The target is a TlpA family protein disulfide reductase from Bacteroidota.

Target sequence: MKKLFFIFTLCGFSMLLSAQPLFKNIVGQKAPALVVEKWLSKKPNTKGKFVIVDFWATWCAPCRQAIPHMNSISQKFKKDVVVIGLSSETEEKVKAMKNPTIDYFSAVDSRKTTQTVLEIRGIPNIMIINPKQRVVWQGHPMELTDQDIQKFIDDYKTKK

Starting nanobody, numbered sequentially along the chain: QVQLQESGGGLVQAGGSLRLSCAASGIIRNVYGMAWYRQTPGKQRERIAIIFSDGRTEYVDSVKGRFTISRDDAKNTMYLQMNSLIPEDTAVYYCNLAQRVGLYAEEFWGRGTQVTVSS

The predicted pose of the binder on its target:
């Protein structure tokens, strides 16, 4: 009797029973609403623009290391892109961080509502949303290049 | 403008059950989710259950298995079934509704209903 062993082997534990993904892949789908407990900056007007949401926290060293990269993106693509840092911490915790400085829009939601919908299990994590509120990219901020962003903008404008 | 009204609170013996209701009225569009919060004196308001527009639910560990959030879209009403109540469940319970406006959620709150669980 090897039926159970074959099922076990044929189920291929590798694909369906391996580690949980670090986030829910919703590329091509409508972005979840951003739930914000408090804005640390002005609330940005996102109409007609791409939105990059950076899920981060002050205790996360890779998140802090990515902030200068995200500052650069926010400045370089200011015409077409809004960058929002959304921390799962309190306002007080984020304001206490003196370095690095965040030069883009900044908000907190200690309830992690948007993160929960996205099933984010590791930070930093970013989500890029086009002007029609569709997700075009998800991943680690340091994997995102200027060329990637420019391509998303160009493709949208030509409706490819 | 959305208005929320909780009902069903009161005094109940430990081990008992209560069902809270939250009736939503006003202009209700693009509901993102509805949630129950509770607050004890001297503590911050805690979200204990949420139901999203797609029907997915989330609970904090302290109520998981005992409390069930549900919603009746035809009545614009959310419910919290609370079973196996313990004195630590004593709190003011608040209804919360989040509706989508563009890319953002806007939130509305009820006035709260007292739940008291006696030993």
């Amino acid at each position: 009797m090897k039926k159970l062993f074959f099922i076990f082997t044929l189920c291929g534990f590798s694909m369906l029973l391996s580690a949980q993904p670090l986030f829910k892949n919703i590329v091509g789908q409508k972005a979840p609403a951003l739930v914000v407990e408090k804005w640390l900056s002005k609330k940005p007007n996102t109409k007609g623009k791409f939105v990059i949401v950076d899920f981060w926290a002050t205790w996360c060293a890779p998140c802090r290391q990515a902030i200068p990269h995200m500052n650069s993106i926010s400045q370089k693509f200011k015409k077409d892109v809004v960058v929002i840092g959304l921390s799962s911490e309190t306002e007080e915790k984020v304001k206490a961080m003196k370095n690095p400085t965040i030069d883009y829009f900044s908000a907190v939601d200690s309830r992690k509502t948007t993160q929960t919908v996205l099933e984010i299990r590791g930070i930093p994590n970013i989500m890029i949303i086009n002007p029609k509120q569709r997700v075009v990219w998800q991943g680690h901020p340091m994997e995102l290049t200027d060329q990637d962003i420019q391509k998303f903008i160009d493709d949208y404008k030509t409706k490819k | 403008q959305v208005q929320l009204q909780e009902s069903g609170g009161g005094l109940v013996q430990a081990g008992g059950s209560l069902r809270l209701s939250c009736a939503a009225s006003g202009i209700i569009r693009n509901v993102y989710g509805m949630a129950w919060y509770r607050q004890t004196p001297g503590k911050q308001r805690e979200r204990i259950a949420i139901i999203f527009s797609d029907g997915r639910t989330e609970y904090v560990d302290s109520v998981k298995g005992r409390f069930t959030i549900s919603r009746d879209d035809a009545k614009n009403t959310m419910y919290l079934q609370m079973n196996s109540l313990i004195p630590e469940d004593t709190a003011v319970y608040y209804c919360n509704l989040a509706q989508r406006v563009g890319l953002y959620a806007e939130e509305f709150w009820g006035r709260g209903t007292q739940v008291t669980v006696s030993s």

All structures and binding outcomes here are computational predictions, not measurements.

Round 1 makes p.Gly33Leu, p.Asp54Ser and p.Arg100Gln in the binder. Gly33 and Asp54 have no lasting contacts, while Arg100, in CDR3, lies against target Lys30 and Ala33 and hydrogen-bonds to Gln133 and the Ala31 backbone. Modeling suggests that the binder roughly retains its affinity, so the start remains the running best. Gln100 keeps only target Ala33, and Leu33 grazes target Thr113. Relief of repulsion from Lys30 may offset the lost hydrogen bonds.

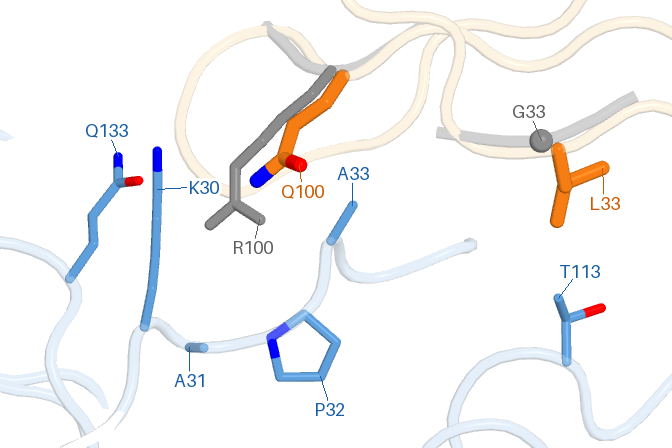
Changes p.Arg100Gln and p.Gly33Leu near target Lys30, Ala33, Thr113 and Gln133, with old side chains gray, new ones orange and target residues blue. These views use one predicted model apiece and draw its polar contacts as dashes; the text goes by what most predictions agree on, which may be fewer bonds.

Round 2 pairs p.Arg100Ile with p.Tyr104Phe. Binder Tyr104 rests on target Leu34, Trp39 and Lys43 and hydrogen-bonds to the Pro44 backbone. The variant is expected to lose much affinity. Ile100 touches only target Ala33, Phe104 trades the Pro44 bond for packing against target Thr46 and Ile84, and binder Tyr32 leaves target Pro32 and Ala33. These shifts do not reveal which change is costly.

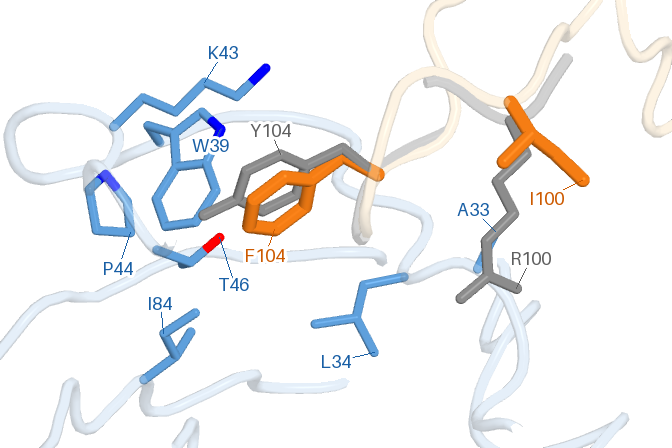
Changes p.Tyr104Phe and p.Arg100Ile with target Ala33, Leu34, Trp39 and Ile84.

Round 3 tries p.Tyr32Phe and p.Glu107Gln. Tyr32, in CDR1, covers target Pro32, Ala33 and Val35; Glu107, in CDR3, forms a salt bridge with target Arg111. Predicted effect on the binder's hold: much looser. Phe32 shifts toward target Thr113 and Val117, Gln107 has no steady partner, and binder Tyr37 and Arg47 lose their hydrogen bonds to Arg111. The negative charge may help position that arginine for the framework.

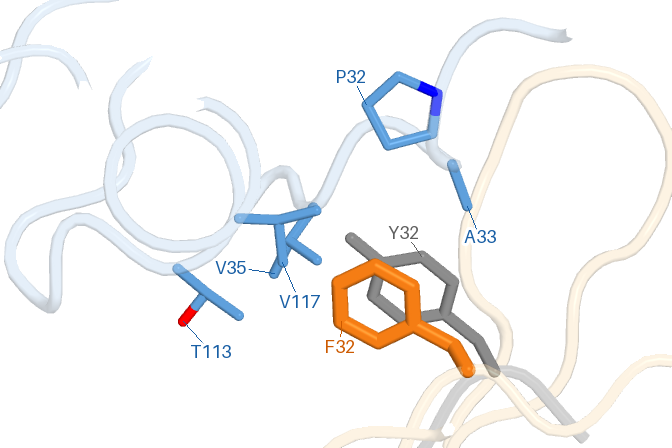
Change p.Tyr32Phe among target Pro32, Ala33, Val35, Thr113 and Val117.

Round 4 introduces p.Tyr32Asp and p.Tyr104Ser, removing the rings that lie on target Pro32 and Trp39, respectively. Modeling suggests a large loss of affinity. The binder docks differently, with Asp32 brushing target Ala61 and Pro62 and Ser104 against target Gly122. Small polar side chains probably cannot replace the nonpolar surface that the rings bury.

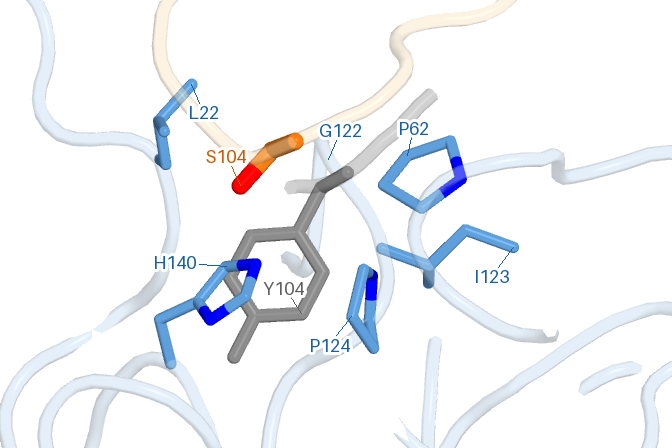
Change p.Tyr104Ser near target Gly122, Ile123 and Pro124, with the old binder laid onto the new pose.

Round 5 combines p.Tyr32Thr, p.Gly102Leu and p.Tyr104Trp, replacing the same tyrosines and a glycine that skims target Gln133. This variant is predicted to bind far more weakly. No reliable placement emerges, so contacts cannot explain the loss, though added bulk in CDR3 may be hard to accommodate.

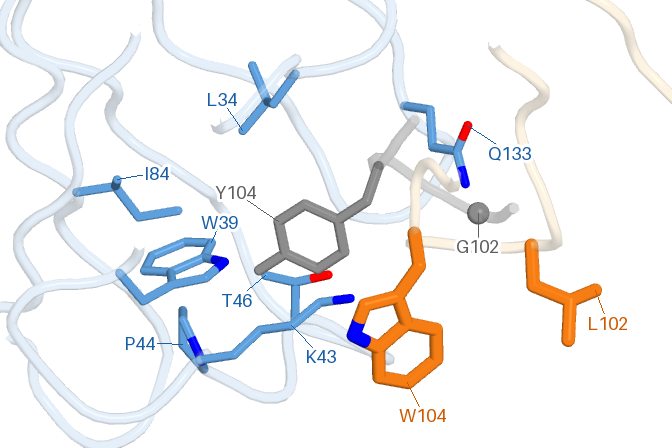
Changes p.Tyr104Trp and p.Gly102Leu near target Trp39, Lys43 and Gln133, with the variant laid onto the earlier design's pose.

Round 6 brings p.Glu58Tyr, p.Arg100Asn and p.Glu107Trp. The old residues meet target Thr116, the patch around Ala31, and Arg111, respectively. Computed effect on the binder's hold: much looser. The model cannot place this binder with confidence. Loss of the Arg111 salt bridge may contribute, but the changes cannot be separated.

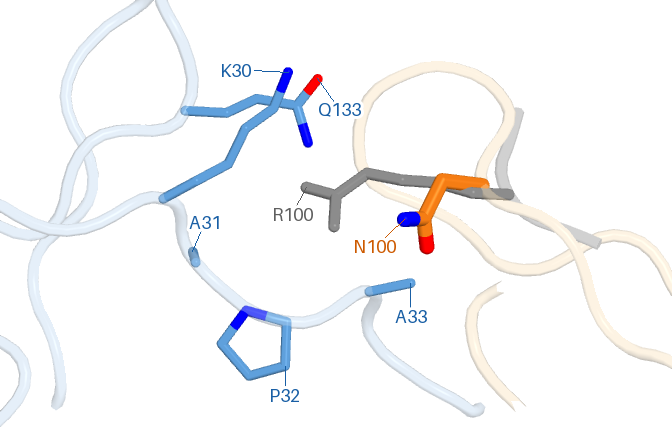
Change p.Arg100Asn with target Lys30, Ala31, Ala33 and Gln133.

Round 7 makes p.Arg100Leu and p.Glu107Asp, at residues that bond to target Ala31 and Gln133 and to target Arg111. Modeling suggests that affinity falls steeply. In a different pose, Leu100 meets target Pro62 and the Asp107 backbone bonds to that of target Arg121. Aspartate keeps the charge but may be too short for the original bridge.

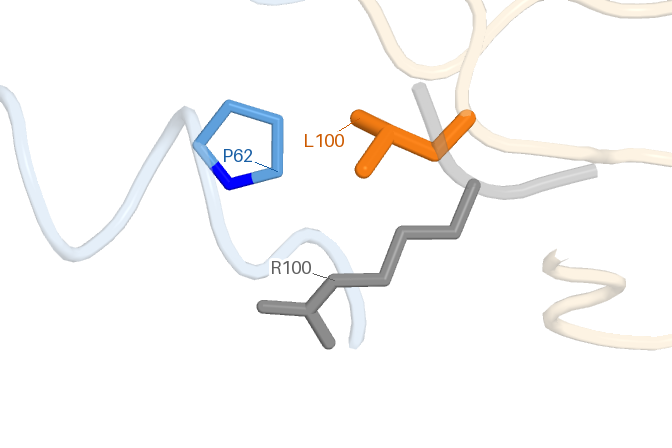
Change p.Arg100Leu beside target Pro62, with the old binder laid onto the new pose.

Round 8 tests p.Tyr32Glu and p.Leu103Ile. Tyr32 sits on the target's Pro32 patch; Leu103 nestles against target Leu34, Val51 and Ile129 and pairs its backbone with Leu34. The variant is expected to lose much affinity. The binder relocates, putting Ile103 against target His140 and Glu143 and Glu32 loosely by target Trp59. A charge on a nonpolar patch, or isoleucine's branching close to the backbone, could disfavor the original pose.

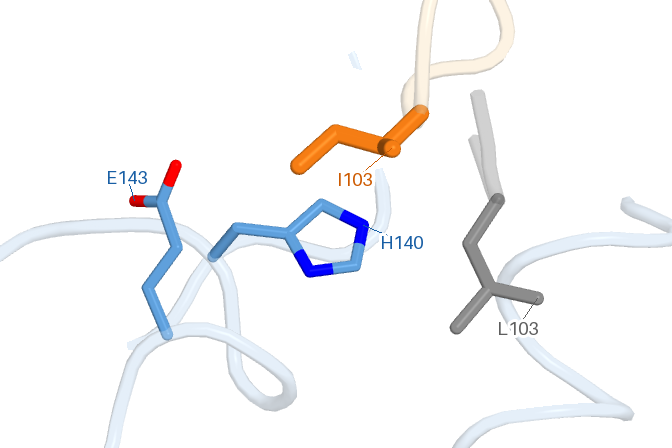
Change p.Leu103Ile by target His140 and Glu143, with the old binder laid onto the new pose.

Round 9 applies p.Gly102Ser, beside target Gln133, and p.Tyr104Leu, where the ring meets target Trp39. Predicted effect on the binder's hold: looser. The pose changes, leaving Ser102 without a steady partner and Leu104 against target Leu22, Ile123, Pro124 and His140. Hydrophobicity alone may not replace a flat ring, or the loop may need glycine's flexibility.

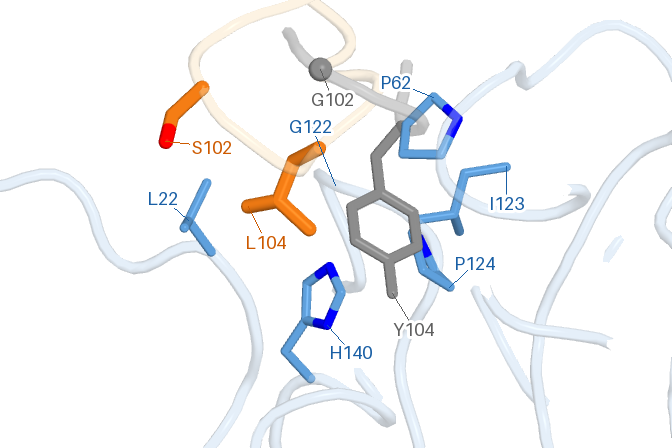
Changes p.Tyr104Leu and p.Gly102Ser near target Leu22, Ile123 and His140, with the old binder laid onto the new pose.

Round 10 joins p.Ala105Leu to p.Glu107Gln. Ala105 touches target Val35 and pairs its backbone with Leu34, while Glu107 holds target Arg111. Modeling suggests a large drop in affinity. There is no dependable pose to interpret; crowding at Val35 and the missing charge are both plausible causes.

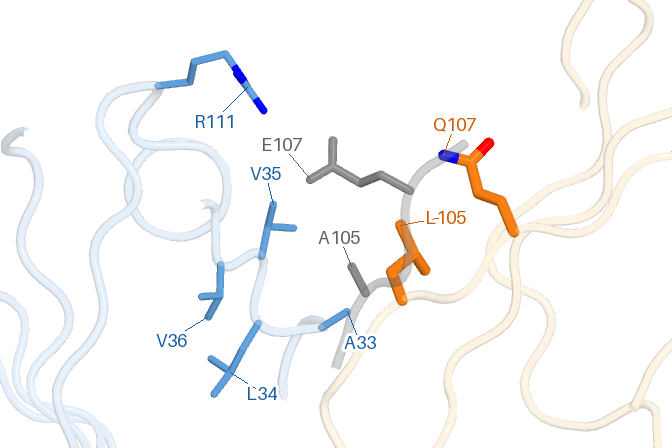
Changes p.Ala105Leu and p.Glu107Gln with target Leu34, Val35 and Arg111.

Round 11 makes p.Tyr32His and p.Gly33Leu. Tyr32 lies on target Pro32, Ala33 and Val35, and Gly33 has no steady contact. The variant is expected to gain affinity and becomes the running best. His32 stays against target Pro32 and Ala33 and adds a hydrogen bond to the Ala33 backbone; Leu33 lightly touches target Val35 and Thr113. The compact polar ring may suit this exposed backbone, though the leucine may also contribute.

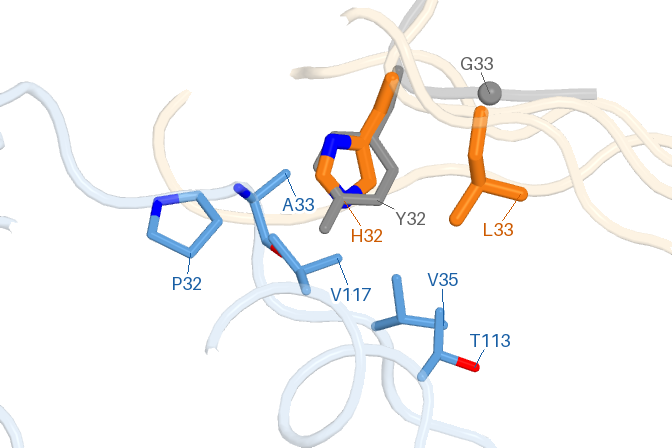
Changes p.Tyr32His and p.Gly33Leu with target Pro32, Ala33, Val35 and Thr113.

Round 12 adds p.Phe52Leu, p.Asp54Ser and p.Tyr104Phe to that design. In CDR2, Phe52 covers target Thr116 and Val117 and Asp54 grazes target Lys24; Tyr104 still bonds to target Pro44. Predicted effect on the binder's hold: tighter, and all these changes enter the running best. Leu52 keeps target Val117, Ser54 has no steady partner, and Phe104 gives up the hydrogen bond while reaching target Thr46 and Ile84. Broader packing may help, but Phe104 makes the same contacts in round 2, so any benefit appears to depend on the accompanying changes.

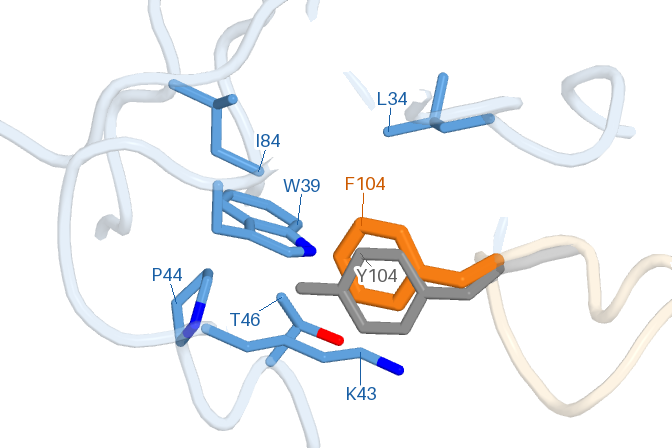
Change p.Tyr104Phe among target Leu34, Trp39, Lys43, Pro44, Thr46 and Ile84.

Round 13 tries p.Gly102Asp, p.Leu103Arg and p.Glu107Gln. The old residues face target Gln133, the nonpolar group of Leu34, Val51 and Ile129, and Arg111, respectively. Modeling suggests that the binder loses affinity. Asp102 bonds to target Gln133, and Arg103 to the backbones of target Thr46, Lys49 and Asn130, but the Arg111 bridge disappears. The new hydrogen bonds apparently fail to repay that loss and the cost of stripping water from charged groups.

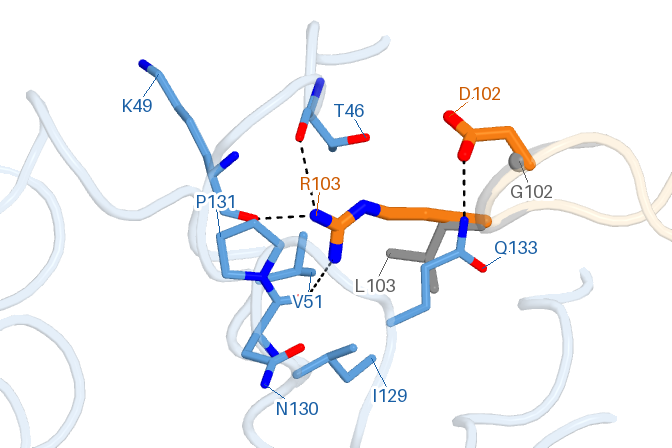
Changes p.Leu103Arg and p.Gly102Asp with target Thr46, Lys49, Val51, Asn130 and Gln133.

Round 14 combines p.His32Tyr, p.Arg100Thr and p.Leu103Ser. His32 bonds to target Ala33, Arg100 to target Ala31 and Gln133, and Leu103 lies against target Val51 and Ile129. The variant is predicted to bind more weakly than the running best. Tyr32 and Thr100 lack those hydrogen bonds. Ser103 keeps the backbone pairing and bonds to target Thr46 and Gln133, but these polar contacts probably substitute poorly for leucine's packing.

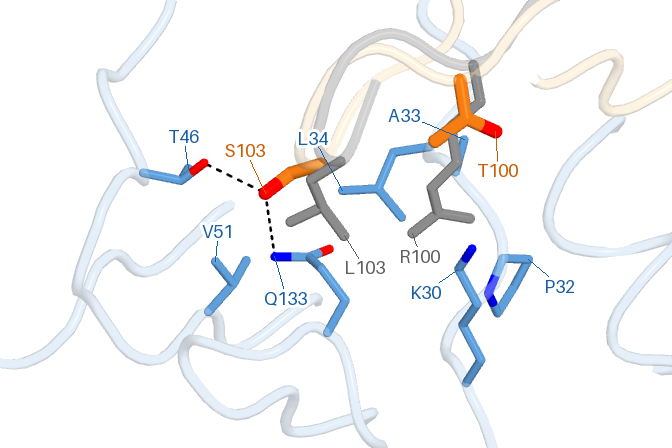
Changes p.Leu103Ser and p.Arg100Thr with target Ala33, Leu34, Thr46, Val51 and Gln133.

Round 15 introduces p.Leu52Phe, p.Ala105Pro and p.Glu107Tyr, at residues that engage target Val117, the Leu34 backbone and Arg111, respectively. Computed effect on the binder's hold: much looser. Phe52 meets target Thr113 and Val117, but Pro105 and Tyr107 only skim the surface, and His32 loses its bond to target Ala33. Proline has no amide hydrogen to donate, which likely breaks the backbone pairing, while tyrosine cannot form the salt bridge.

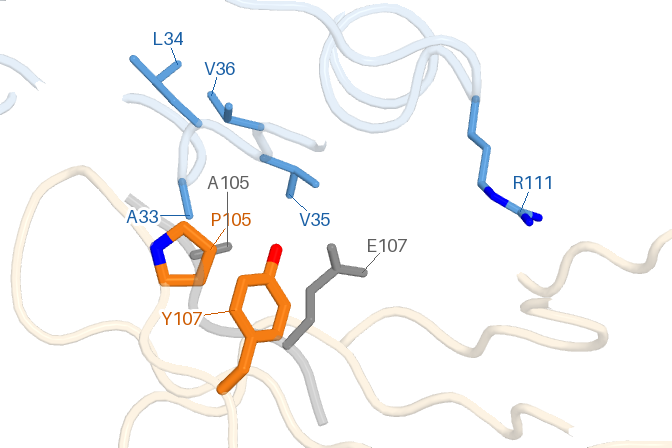
Changes p.Ala105Pro and p.Glu107Tyr with target Ala33, Leu34, Val35 and Arg111.

Round 16 makes p.His32Tyr, p.Leu33Phe and p.Phe104Tyr. His32 touches target Pro32, Ala33 and Val117, Leu33 brushes target Thr113 and Val117, and Phe104 reaches target Thr46 and Ile84. Modeling suggests a loss of affinity. Tyr32 keeps the bond to target Ala33 but leaves Val117, Phe33 presses on target Val35 and Thr113, and Tyr104 regains the target Pro44 bond at the expense of Thr46 and Ile84. The fit of the smaller side chains may matter more than an added hydrogen bond.

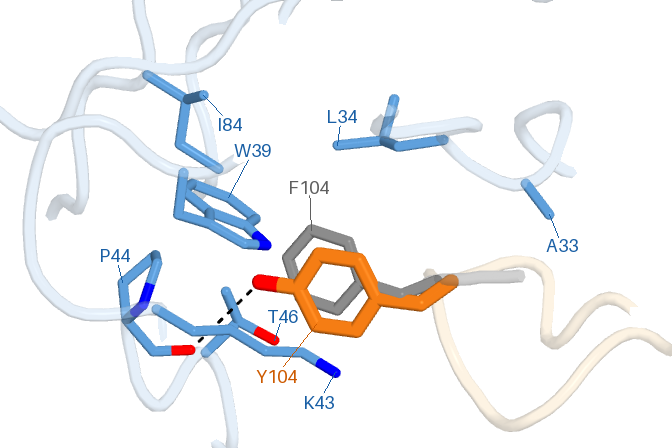
Change p.Phe104Tyr among target Leu34, Trp39, Pro44, Thr46 and Ile84.

The best design overall comes from round 12. It carries p.Tyr32His, p.Gly33Leu, p.Phe52Leu, p.Asp54Ser and p.Tyr104Phe and is predicted to bind far better than the start.

Final sequence: QVQLQESGGGLVQAGGSLRLSCAASGIIRNVHLMAWYRQTPGKQRERIAIILSSGRTEYVDSVKGRFTISRDDAKNTMYLQMNSLIPEDTAVYYCNLAQRVGLFAEEFWGRGTQVTVSS

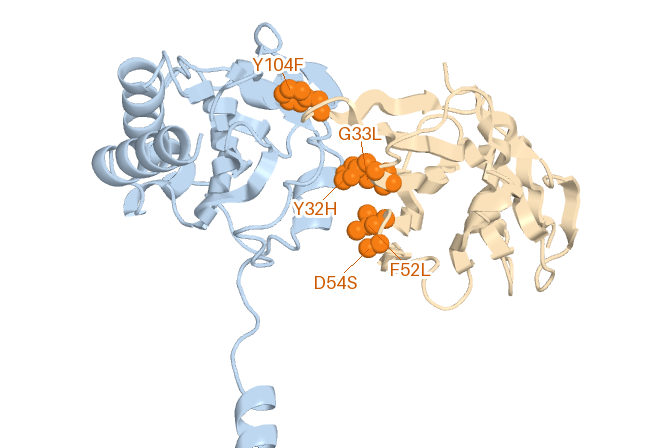
The whole final complex, with the target pale blue, the binder pale orange and side chains that differ from the start as orange spheres.

The predictions favor a binder whose CDR3 pairs its backbone with target Leu34 through positions 103 and 105. They prefer leucine at 103 against target Val51 and Ile129, a phenylalanine or tyrosine ring at 104 against target Trp39, and a small alanine at 105. Binder Glu107 holds target Arg111 alongside framework Tyr37 and Arg47, while binder Arg56 bridges to target Glu119 and Arg100 bonds to target Ala31 and Gln133. Across target Pro32, Ala33 and Val117, the favored binder combination is histidine at 32 with leucines at 33 and 52.

The predictions disfavor replacing Glu107 or Leu103, acids at 32, proline or bulk at 105, and serine, leucine or tryptophan at 104. Of the replacements for Arg100, only glutamine appears in a variant that holds its predicted affinity. Because every round alters several residues together, these preferences are inferences from combinations.